# Antibody against ribosome-binding factor A: heavy-chain and light-chain mutations, trial by trial

How does an antibody grip a surface that changes character every few residues? On ribosome-binding factor A, from an unclassified member of the Acidobacteriota, Lys28, Arg31 and Arg73 carry positive charge, Asp29 and Glu67 negative. Between them lie greasy Pro30, Phe34 and Leu56, and polar Ser71, Asn74 and Tyr75. A side chain that suits one neighbor may offend the next.

Every structure and outcome here comes from computation; none was measured. Whether any of these designs really binds is unknown. Residues are numbered sequentially along each chain.

Target sequence: MRERGHRAERVAELIREELGELLQCEVKDPRVGFATVIAVHVSADMRTARVAVSILGDESQKKQSMEGLASARNYLRHELAQRLGLRHVPAMVFELDRTEESAQRIEELLRQSRNKP

Starting antibody, heavy and light chains: VH: QVQLKQSGPGLVAPSQSLSITCTVSGFSFDIPGLSWVRQPPGKGLEWLGVIYSEDDKLYNSALKSRLTISKDNSKSQVFLKMNSLQSEDTARYYCASYTYKPGEPDYWGQGTSVTVSA VL: DVLMTQSPLSLPVSLGDQASISCRSSQSLLNSNGIFFLEWYLQKPGQSPKLLIYKESDRVSGVPNRFSGSGSGTDFTLKISRVEAEDLGVYYCFQLVKPHWTFGGGTKLEIK

Folding the sequences together gives this model.
């Protein structure tokens, strides 16, 4: 858990909020319109932001959306810098969040195990 | 400014292949991809497919088996190839693209009129 | 596949009239973020199509504010508050939510 007042945590929260709106409202590439920002972690040196996203759809849709995010990365970084008033926004790395799928997988395994005894 | 110029044959024999080139100029690094759209005479628009800047592709599912979209980045060219043409493939074929920037217009080629006749 | 149904097929108007064009999708176009990736195009005679409205209601720069888009779920409307001669042509709706992407059948806006 980061200490209160840590600059990296403050920037991460600002990125999460503004990037969520950008992906929803401000990017014309429809591949990124299916992505929802779950969490942002900014490195201590402020050079990298890891952005966890959730994507609606099958594996093909998820792949296309992750490629669209990576392709739009420089555009999004520029827009974030202007919205946040920062000279430099950390370089973004998008990561697919599979927490919902992991929970569904666990539920399936539990259902299957009920058939043993 | 931004221009999409199309080239390709106007008359194609049945069962042959169509190849159309879309040459892009005036674009910076901002385009997400380029789509192909066709319009039969007197009829509406039909989306054919898209090729993205990272070479991933989507195709119209009904035509996928006959379509190939490819590109040559060194020449700023995108290609549409369609095999096994029949008379119902007679149409005007367009390439189109847009930038990531909200509010900017899209850009269309002038269209290539293709007639499939014996 | 998502079927896009436009009505009317032909819309005769007098200059200065309000025009309303409807587009209905066979499936909801709402994405997980509450955004409708629905577009409206105008194709004037002898020209390539041009984008007027994206994301249901956002106008492309240079498109007059007499054009407005609205809708919900599966029902979408393009309105023109005062039709001018340059507005005549065929209007298409287009969905880019569910691959493969599909156009509506078109609505021809023409003079009475």
């Amino acid at each position: 858990m980061r200490e209160r007042g840590h600059r990296a945590e403050r920037v991460a929260e600002l990125i999460r909020e503004e990037l969520g709106e950008l992906l929803q409202c401000e990017v014309k590439d429809p591949r990124v319109g299916f992505a929802t920002v779950i969490a942002v972690h900014v490195s201590a040196d402020m050079r990298t932001a890891r952005v966890a996203v959730s994507i609606l759809g099958d594996e093909s849709q998820k792949k296309q959306s992750m490629e669209g995010l990576a392709s739009a990365r420089n555009y999004l970084r520029h827009e974030l810098a202007q919205r946040l008033g920062l000279r430099h926004v950390p370089a973004m790395v998008f990561e697919l969040d599979r927490t919902e799928e992991s929970a569904q997988r666990i539920e399936e395994l539990l259902r299957q195990s009920r058939n043993k005894p | 400014q931004v221009q999409l110029k199309q080239s390709g044959p106007g008359l194609v024999a049945p069962s042959q292949s169509l190849s159309i080139t879309c040459t892009v100029s005036g674009f910076s690094f901002d385009i997400p991809g380029l789509s192909w759209v066709r319009q039969p005479p007197g009829k509406g628009l039909e989306w054919l497919g898209v090729i993205y800047s990272e070479d991933d592709k989507l195709y119209n599912s009904a035509l996928k088996s006959r379509l190939t979209i490819s590109k040559d980045n060194s020449k700023s060219q995108v290609f549409l190839k369609m095999n096994s043409l029949q008379s119902e493939d007679t149409a005007r074929y367009y390439c189109a693209s847009y930038t990531y920037k909200p509010g900017e217009p899209d850009y269309w080629g002038q269209g290539t009129s293709v007639t499939v006749s014996a | 596949d998502v079927l896009m149904t436009q009505s009317p097929l032909s819309l005769p108007v007098s200059l200065g009239d309000q025009a309303s064009i409807s587009c209905r999708s066979s499936q909801s176009l709402l994405n997980s973020n509450g955004i409708f990736f629905l577009e409206w195009y105008l194709q004037k005679p002898g020209q390539s199509p041009k984008l007027l409205i994206y994301k249901e209601s956002d106008r492309v720069s240079g498109v007059p504010n007499r054009f407005s888009g609205s809708g919900s779920g599966t029902d979408f409307t393009l309105k023109i508050s005062r039709v001018e001669a340059e507005d005549l042509g065929v209007y298409y709706c287009f969905q880019l939510v569910k691959p493969h992407w599909t156009f509506g059948g078109g609505t021809k806006l023409e003079i009475k």

The starting antibody is the first template. Each trial mutates the current template, and a variant replaces it only if predicted to be better.

## Trial 1: heavy-chain S53Y and Y98A

Problem: In the template, heavy-chain Ser53 (CDR-H2) hydrogen-bonds to target Ser71, and heavy-chain Tyr98 (CDR-H3) lies against target Lys28. Is the version with S53Y and Y98A a better binder than the template?

Solution: No, it is predicted to be a poorer binder, and the template stays. The model settles on no reliable pose, so new contacts cannot be read. Perhaps alanine is too small to replace the tyrosine's contact with Lys28, but the two mutations are not separated.

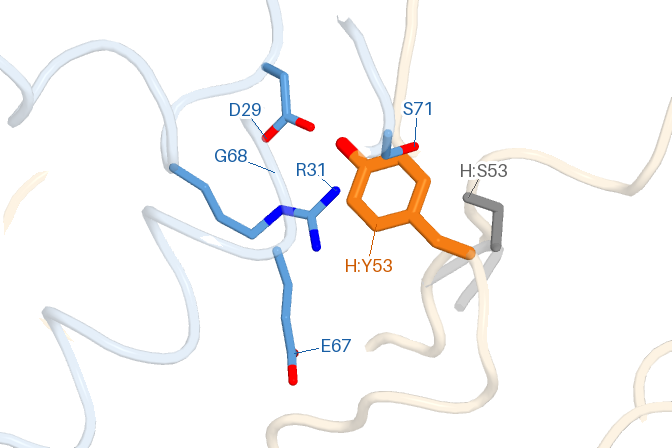
Heavy-chain S53Y, with the old side chain in gray, the new one in orange and target residues, including Arg31, Glu67 and Ser71, in blue. Only one of the repeated predictions is pictured each time, with dashes for its possible hydrogen bonds; a bond that most other predictions lack is treated as absent in the text.

## Trial 2: heavy-chain Y98E and light-chain V97I

Problem: Heavy-chain Tyr98 still covers target Lys28, while light-chain Val97 (CDR-L3) has no steady contact. Glutamate would put a negative charge near a positive one. Where does the variant with Y98E and V97I land relative to the template?

Solution: Below it, by prediction; the template is unchanged. Again no pose is trustworthy, so the hoped-for charge pairing cannot be confirmed. One inference is that opposite charge alone does not make up for the lost aromatic ring.

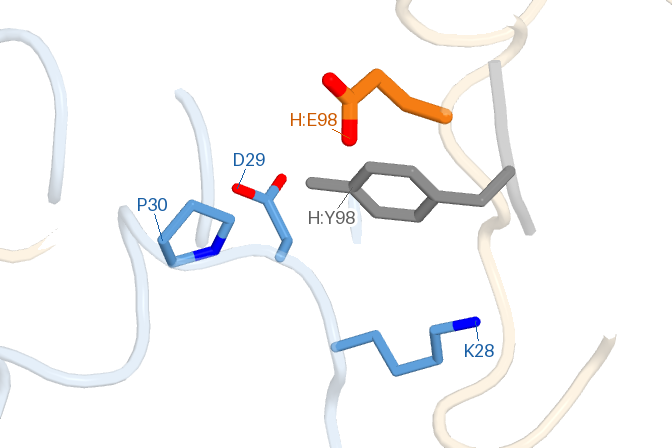
Heavy-chain Y98E beside target Lys28, Asp29 and Pro30.

## Trial 3: heavy-chain Y98H and G103L, light-chain F37V and Y54L

Problem: Heavy-chain Tyr98 and light-chain Tyr54 (framework) both rest on target Lys28, which heavy-chain Gly103 (CDR-H3) only grazes. Light-chain Phe37 (CDR-L1) covers target Pro30. Do Y98H, G103L, F37V and Y54L together push affinity up or down?

Solution: Down, the model predicts, so the template carries on. It offers no dependable pose to explain why. Three aromatic side chains are replaced by smaller ones, which may cost contact area, but no single mutation can be blamed.

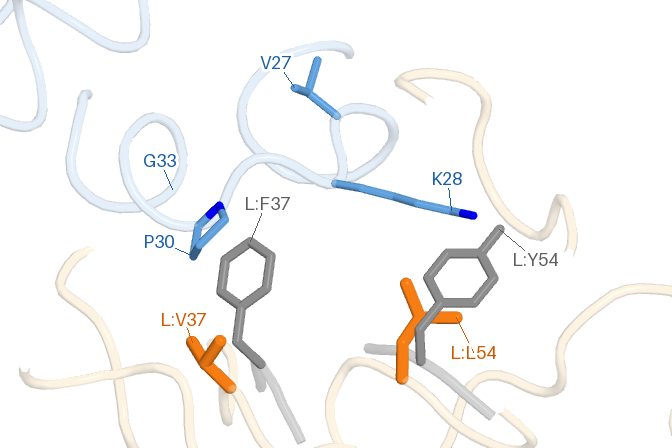
Light-chain F37V and Y54L near target Lys28 and Pro30.

## Trial 4: heavy-chain Y98F and T99L, light-chain N33P and Y54W

Problem: Now the rings at heavy-chain 98 and light-chain 54, both against target Lys28, are kept in altered form. Heavy-chain Thr99 (CDR-H3) lightly meets Lys28, and light-chain Asn33 (CDR-L1) brushes target Gly33, Phe34 and Ala35. Is the version with Y98F, T99L, N33P and Y54W a better binder than the template?

Solution: No, the two are predicted to be on par, and the template is kept. Phe98 and Trp54 still cover Lys28, Pro33 now rests on Phe34, and Leu99 has no steady contact. Preserving the aromatic surfaces may be why little changes.

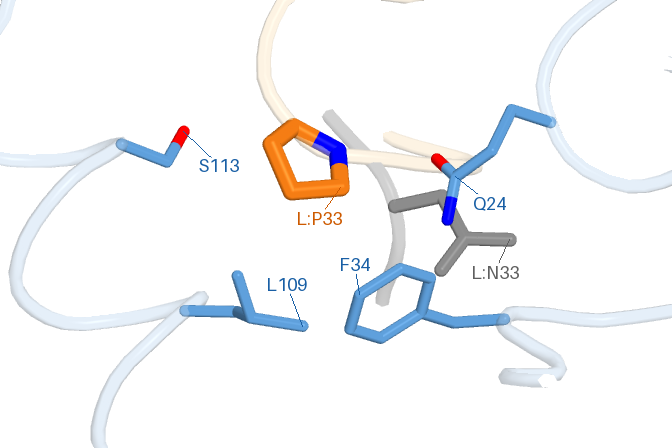
Light-chain N33P near target Gln24 and Phe34.

## Trial 5: light-chain S32P and V97L

Problem: Light-chain Ser32 (CDR-L1) sits against target Leu56, a greasy partner for a polar side chain. Light-chain Val97 still has no steady contact. Where does the variant with S32P and V97L land?

Solution: Above the template, by prediction, and it becomes the new template. Pro32 touches both Phe34 and Leu56, while Leu97 finds no steady partner. A less polar side chain plausibly suits this greasy patch better, though the pair was tested together. The gain comes despite a lost hydrogen bond from the backbone of heavy-chain Glu104 to Lys28.

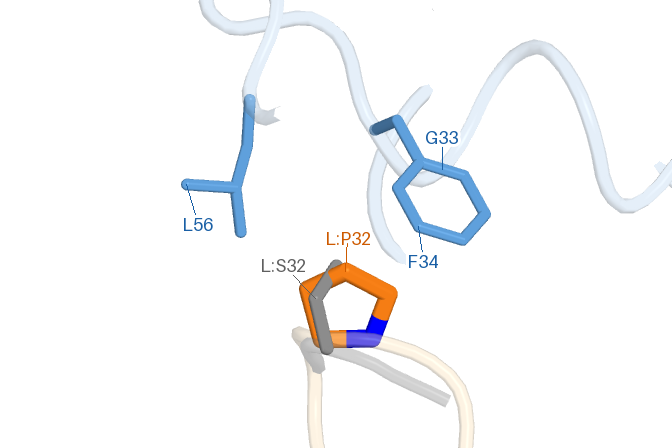
Light-chain S32P beside target Phe34 and Leu56.

## Trial 6: heavy-chain Y100T and light-chain P32F

Problem: Heavy-chain Tyr100 (CDR-H3) lies against target Val27, Asp29, Ala72 and Tyr75. Its backbone hydrogen-bonds with that of Lys28, and its side chain with the backbone of Ser71. Light-chain Pro32 covers Phe34 and Leu56. Do Y100T and P32F push affinity up or down?

Solution: Down, and by a large predicted margin; the template holds. No firm pose emerges. Threonine is much smaller than tyrosine and has no ring, so it probably cannot fill the same space, but P32F may contribute to the fall.

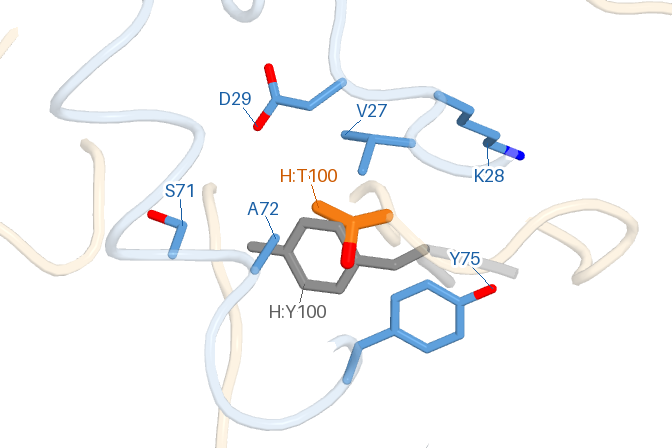
Heavy-chain Y100T among target Val27, Asp29, Ser71, Ala72 and Tyr75.

## Trial 7: heavy-chain P32A, E54K, Y98F and P102L

Problem: Heavy-chain Pro32 (CDR-H1) has no steady contact in this template, and Glu54 (CDR-H2) only skims target Ala70, Ser71 and Arg73. Tyr98 covers Lys28 and hydrogen-bonds to its backbone; Pro102 (CDR-H3) meets Glu26 and Val27. Is the version with P32A, E54K, Y98F and P102L a better binder?

Solution: Yes, it is predicted to be far better, and all four mutations enter the template. Leu102 keeps its old contacts, adds Lys28 and gains a backbone hydrogen bond with Glu26. Phe98 stays on Lys28, and Lys54 meets Ser71 despite like-charged Arg73 nearby. Unchanged heavy-chain Ile31 now reaches Asn74, Tyr75 and His78. Added nonpolar contact may help, but the four mutations cannot be ranked.

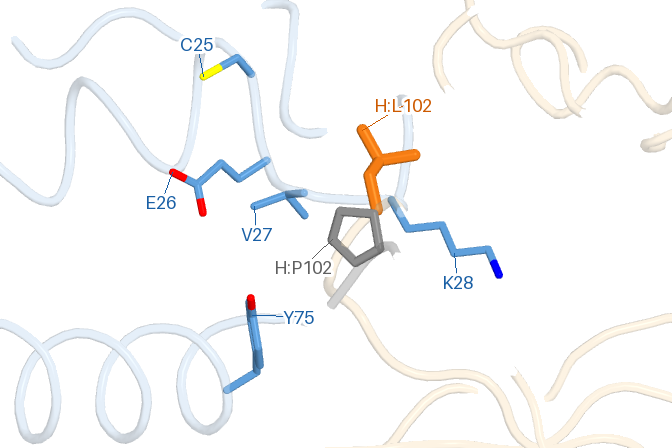
Heavy-chain P102L near target Glu26, Val27 and Lys28.

## Trial 8: heavy-chain K54A and light-chain L97F

Problem: Heavy-chain Lys54 touches target Ser71 but sits near positive Arg73. Light-chain Leu97 barely reaches Pro30. Where does the variant with K54A and L97F land?

Solution: On par with the template, the prediction says, so the template remains. Ala54 merely grazes Ser71 and Arg73, while Phe97 covers Pro30 and Phe34. The larger ring's new contacts may offset what is lost around position 54.

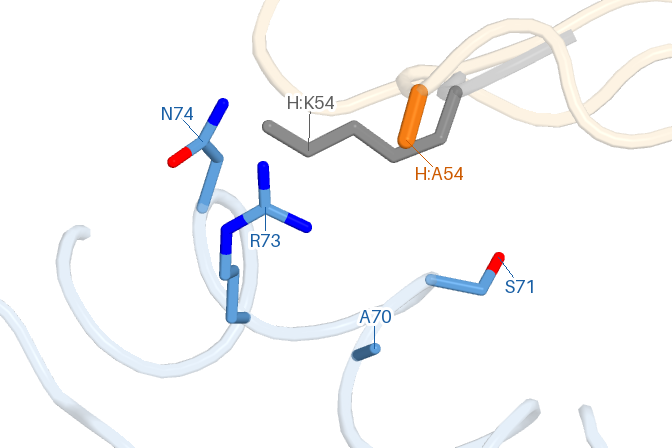
Heavy-chain K54A near target Ser71 and Arg73.

## Trial 9: heavy-chain I31H and light-chain K55M

Problem: Heavy-chain Ile31 (CDR-H1) lies against target Asn74, Tyr75 and His78. Light-chain Lys55 (CDR-L2) hydrogen-bonds to the backbone of Cys25. Do I31H and K55M push affinity up or down?

Solution: Down, by a large predicted margin, and the template survives. Yet His31 touches the same three residues, and Met55 still rests on Cys25. Met55 cannot replace the lysine's hydrogen bond, which may be part of the cost; the contacts do not explain so large a drop.

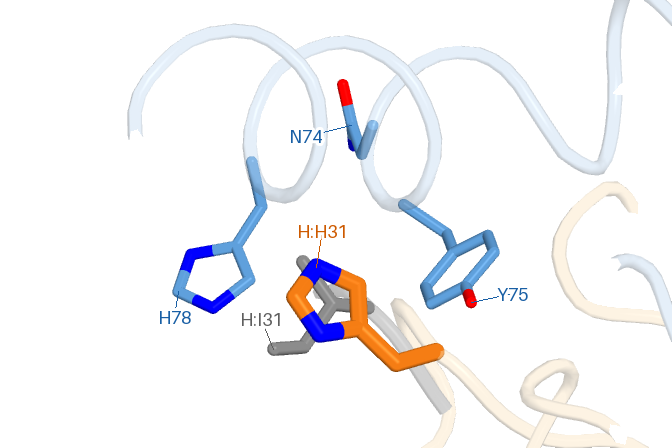
Heavy-chain I31H beside target Asn74, Tyr75 and His78.

## Trial 10: heavy-chain K54A and light-chain L96I

Problem: K54A returns with a different partner. Heavy-chain Lys54 still touches Ser71 near Arg73, and light-chain Leu96 (CDR-L3) covers Lys28. Is the version with K54A and L96I a better binder than the template?

Solution: No, it is predicted to be poorer, and the template stands. Ala54 has no steady contact, and Ile96 still covers Lys28. Light-chain Phe37 loses Pro30, though light-chain Glu39 gains a salt bridge with Lys28. Lost contact at position 54 may matter, but K54A came out level in other company, so its own effect is unresolved.

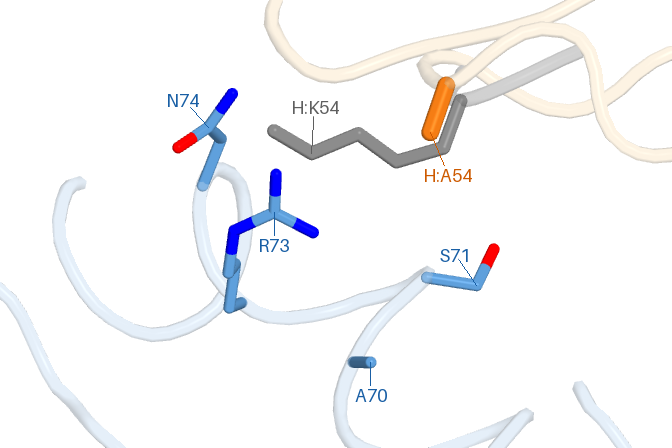
Heavy-chain K54A with target Ala70, Ser71, Arg73 and Asn74.

## Trial 11: heavy-chain D30H and light-chain L97V

Problem: Heavy-chain Asp30 (CDR-H1) lies on target Asn74 and hydrogen-bonds to it through both backbone and side chain. Light-chain Leu97 barely meets Pro30. Where does the variant with D30H and L97V land?

Solution: Far below the template, by prediction, so nothing is carried forward. His30 only brushes Tyr75, Val97 only brushes Phe34, and neighboring Ile31 loses all three of its partners. Losing the polar link to Asn74 is a likely cost, though the mutations were paired.

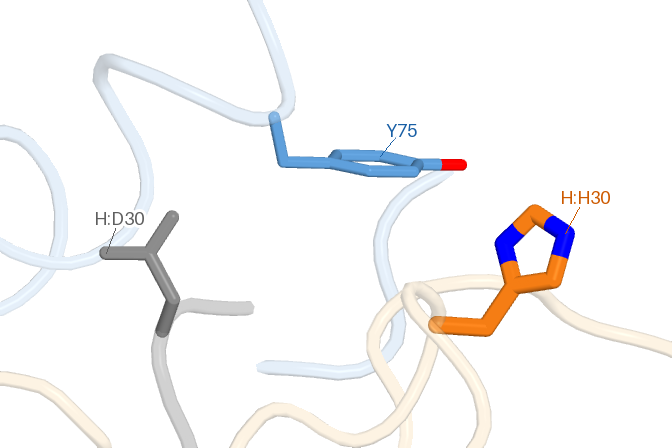
Heavy-chain D30H near target Tyr75.

## Trial 12: heavy-chain I31L, Y52V and Y100F, light-chain F37L

Problem: Heavy-chain Ile31 holds Asn74, Tyr75 and His78; Tyr52 (CDR-H2) covers Asp29; light-chain Phe37 covers Pro30. Heavy-chain Tyr100 meets Ser71, Ala72 and Tyr75, with side-chain hydrogen bonds to Ser71. Do I31L, Y52V, Y100F and F37L push affinity up or down?

Solution: Down, far down in the prediction; the template is retained. Phe100 keeps the ring contacts and the backbone bond with Lys28, but loses the bonds to Ser71, since phenylalanine has no hydroxyl. Leu31 has no steady contact, Val52 shifts to Ser71, and Leu37 covers Pro30 and Phe34. The missing hydroxyl is one plausible cause among four mutations.

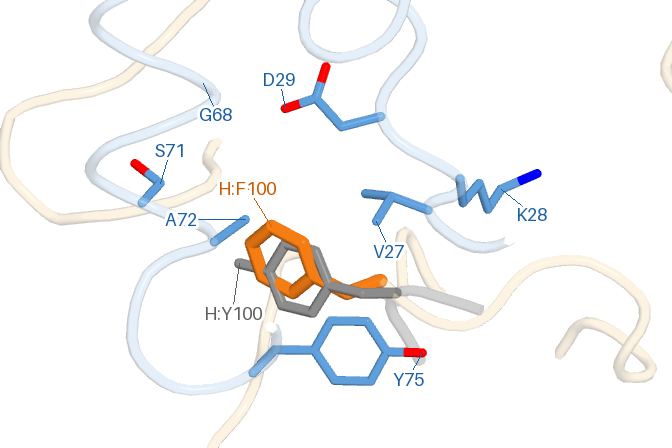
Heavy-chain Y100F among target Lys28, Ser71, Ala72 and Tyr75.

## Trial 13: heavy-chain S53A

Problem: One mutation, alone. Heavy-chain Ser53 hydrogen-bonds through its side chain to the backbone of target Ser71. Is the S53A version a better binder than the template?

Solution: Yes, it is the better binder by prediction, and Ala53 joins the template. This is surprising: the hydrogen bond goes, and Ala53 barely meets Ser71. Heavy-chain Phe98 gains contact with Asp29, but the listed contacts do not clearly explain the improvement.

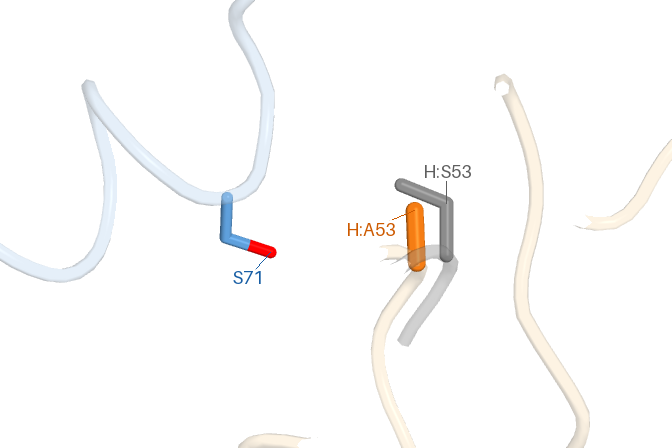
Heavy-chain S53A beside target Ser71.

## Trial 14: heavy-chain D56E and Y100H

Problem: Heavy-chain Asp56 (CDR-H2) forms a salt bridge with Arg31 and a hydrogen bond with Ser71. Tyr100 makes its broad contacts with Val27, Asp29, Ala72 and Tyr75, plus hydrogen bonds to Lys28 and Ser71. Where does the variant with D56E and Y100H land?

Solution: Far below the template, the model predicts, and the template is kept. Glu56 preserves both bonds but comes near like-charged Glu67. His100 keeps Ala72, Tyr75 and the backbone bond with Lys28, but loses Val27, Asp29 and Ser71. That lost contact probably hurts, though the pair leaves the blame shared.

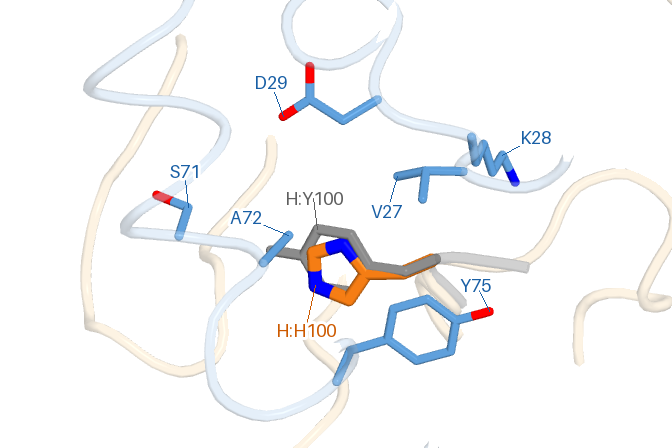
Heavy-chain Y100H among target Val27, Asp29, Ser71 and Tyr75.

## Trial 15: heavy-chain K54W and Y100V

Problem: Heavy-chain Lys54 touches Ser71 near Arg73, and Tyr100 still has its full set of contacts. Tryptophan offers a large ring at one position while valine removes one at the other. Do K54W and Y100V push affinity up or down?

Solution: Down, by a large predicted margin, so the template stays. The pose shifts: Trp54 covers Asp29, Ser71, Ala72 and Tyr75, while Val100 reaches only Tyr75 and Glu79. Valine has neither ring nor hydroxyl, and Trp54's new contacts apparently do not compensate.

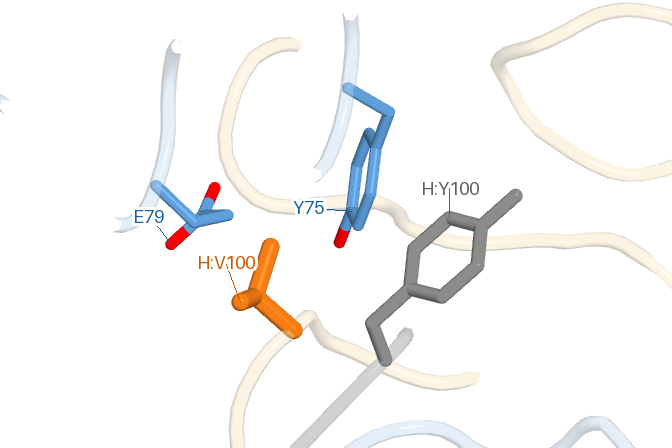
Heavy-chain Y100V near target Tyr75 and Glu79.

## The final template

The overall best is the template from trial 13, predicted to be far better than the starting antibody. It carries heavy-chain P32A, S53A, E54K, Y98F and P102L, with light-chain S32P and V97L.

Final antibody, heavy and light chains: VH: QVQLKQSGPGLVAPSQSLSITCTVSGFSFDIAGLSWVRQPPGKGLEWLGVIYAKDDKLYNSALKSRLTISKDNSKSQVFLKMNSLQSEDTARYYCASFTYKLGEPDYWGQGTSVTVSA VL: DVLMTQSPLSLPVSLGDQASISCRSSQSLLNPNGIFFLEWYLQKPGQSPKLLIYKESDRVSGVPNRFSGSGSGTDFTLKISRVEAEDLGVYYCFQLLKPHWTFGGGTKLEIK

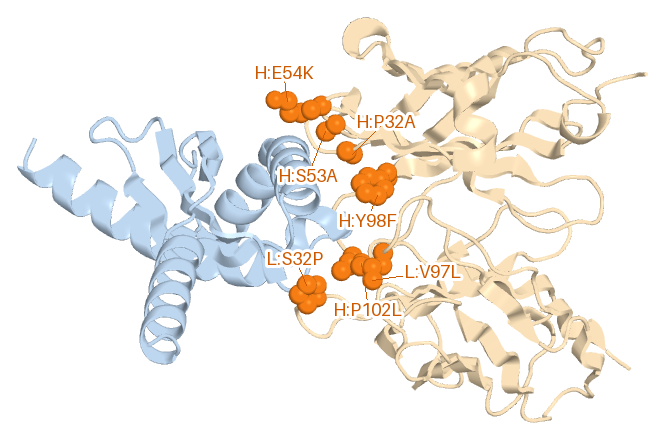
The whole final complex, target pale blue and binder pale orange, with side chains that differ from the start as orange spheres.

## What this target wants from a binder

The predictions favor keeping tyrosine at heavy-chain 100, where ring and hydroxyl serve Tyr75 and Ser71 together. Threonine, phenylalanine, histidine and valine all appear in far weaker variants, though always with other mutations.

At heavy-chain 98, they favor an aromatic, largely nonpolar side chain over Lys28. Phenylalanine appears in level and improved variants; alanine, glutamate and histidine only in poorer ones. Leucine at heavy-chain 102 suits the Glu26 to Lys28 stretch, within a successful group.

Keep heavy-chain Asp30 for Asn74 and Ile31 for the Asn74, Tyr75 and His78 patch; their replacements accompany large losses. Keep Asp56 for Arg31, and be wary of a longer acid near Glu67. Small alanine at heavy-chain 53 is the one preference tested alone. Lysine at 54 is in the best design, but its value remains unsettled.

On the light chain, favor proline at 32 against Phe34 and Leu56, an aromatic at 37 over Pro30, and lysine at 55 for the backbone of Cys25. These too were tested only in company. Above all, avoid trading a well-placed contact for charge or bulk alone.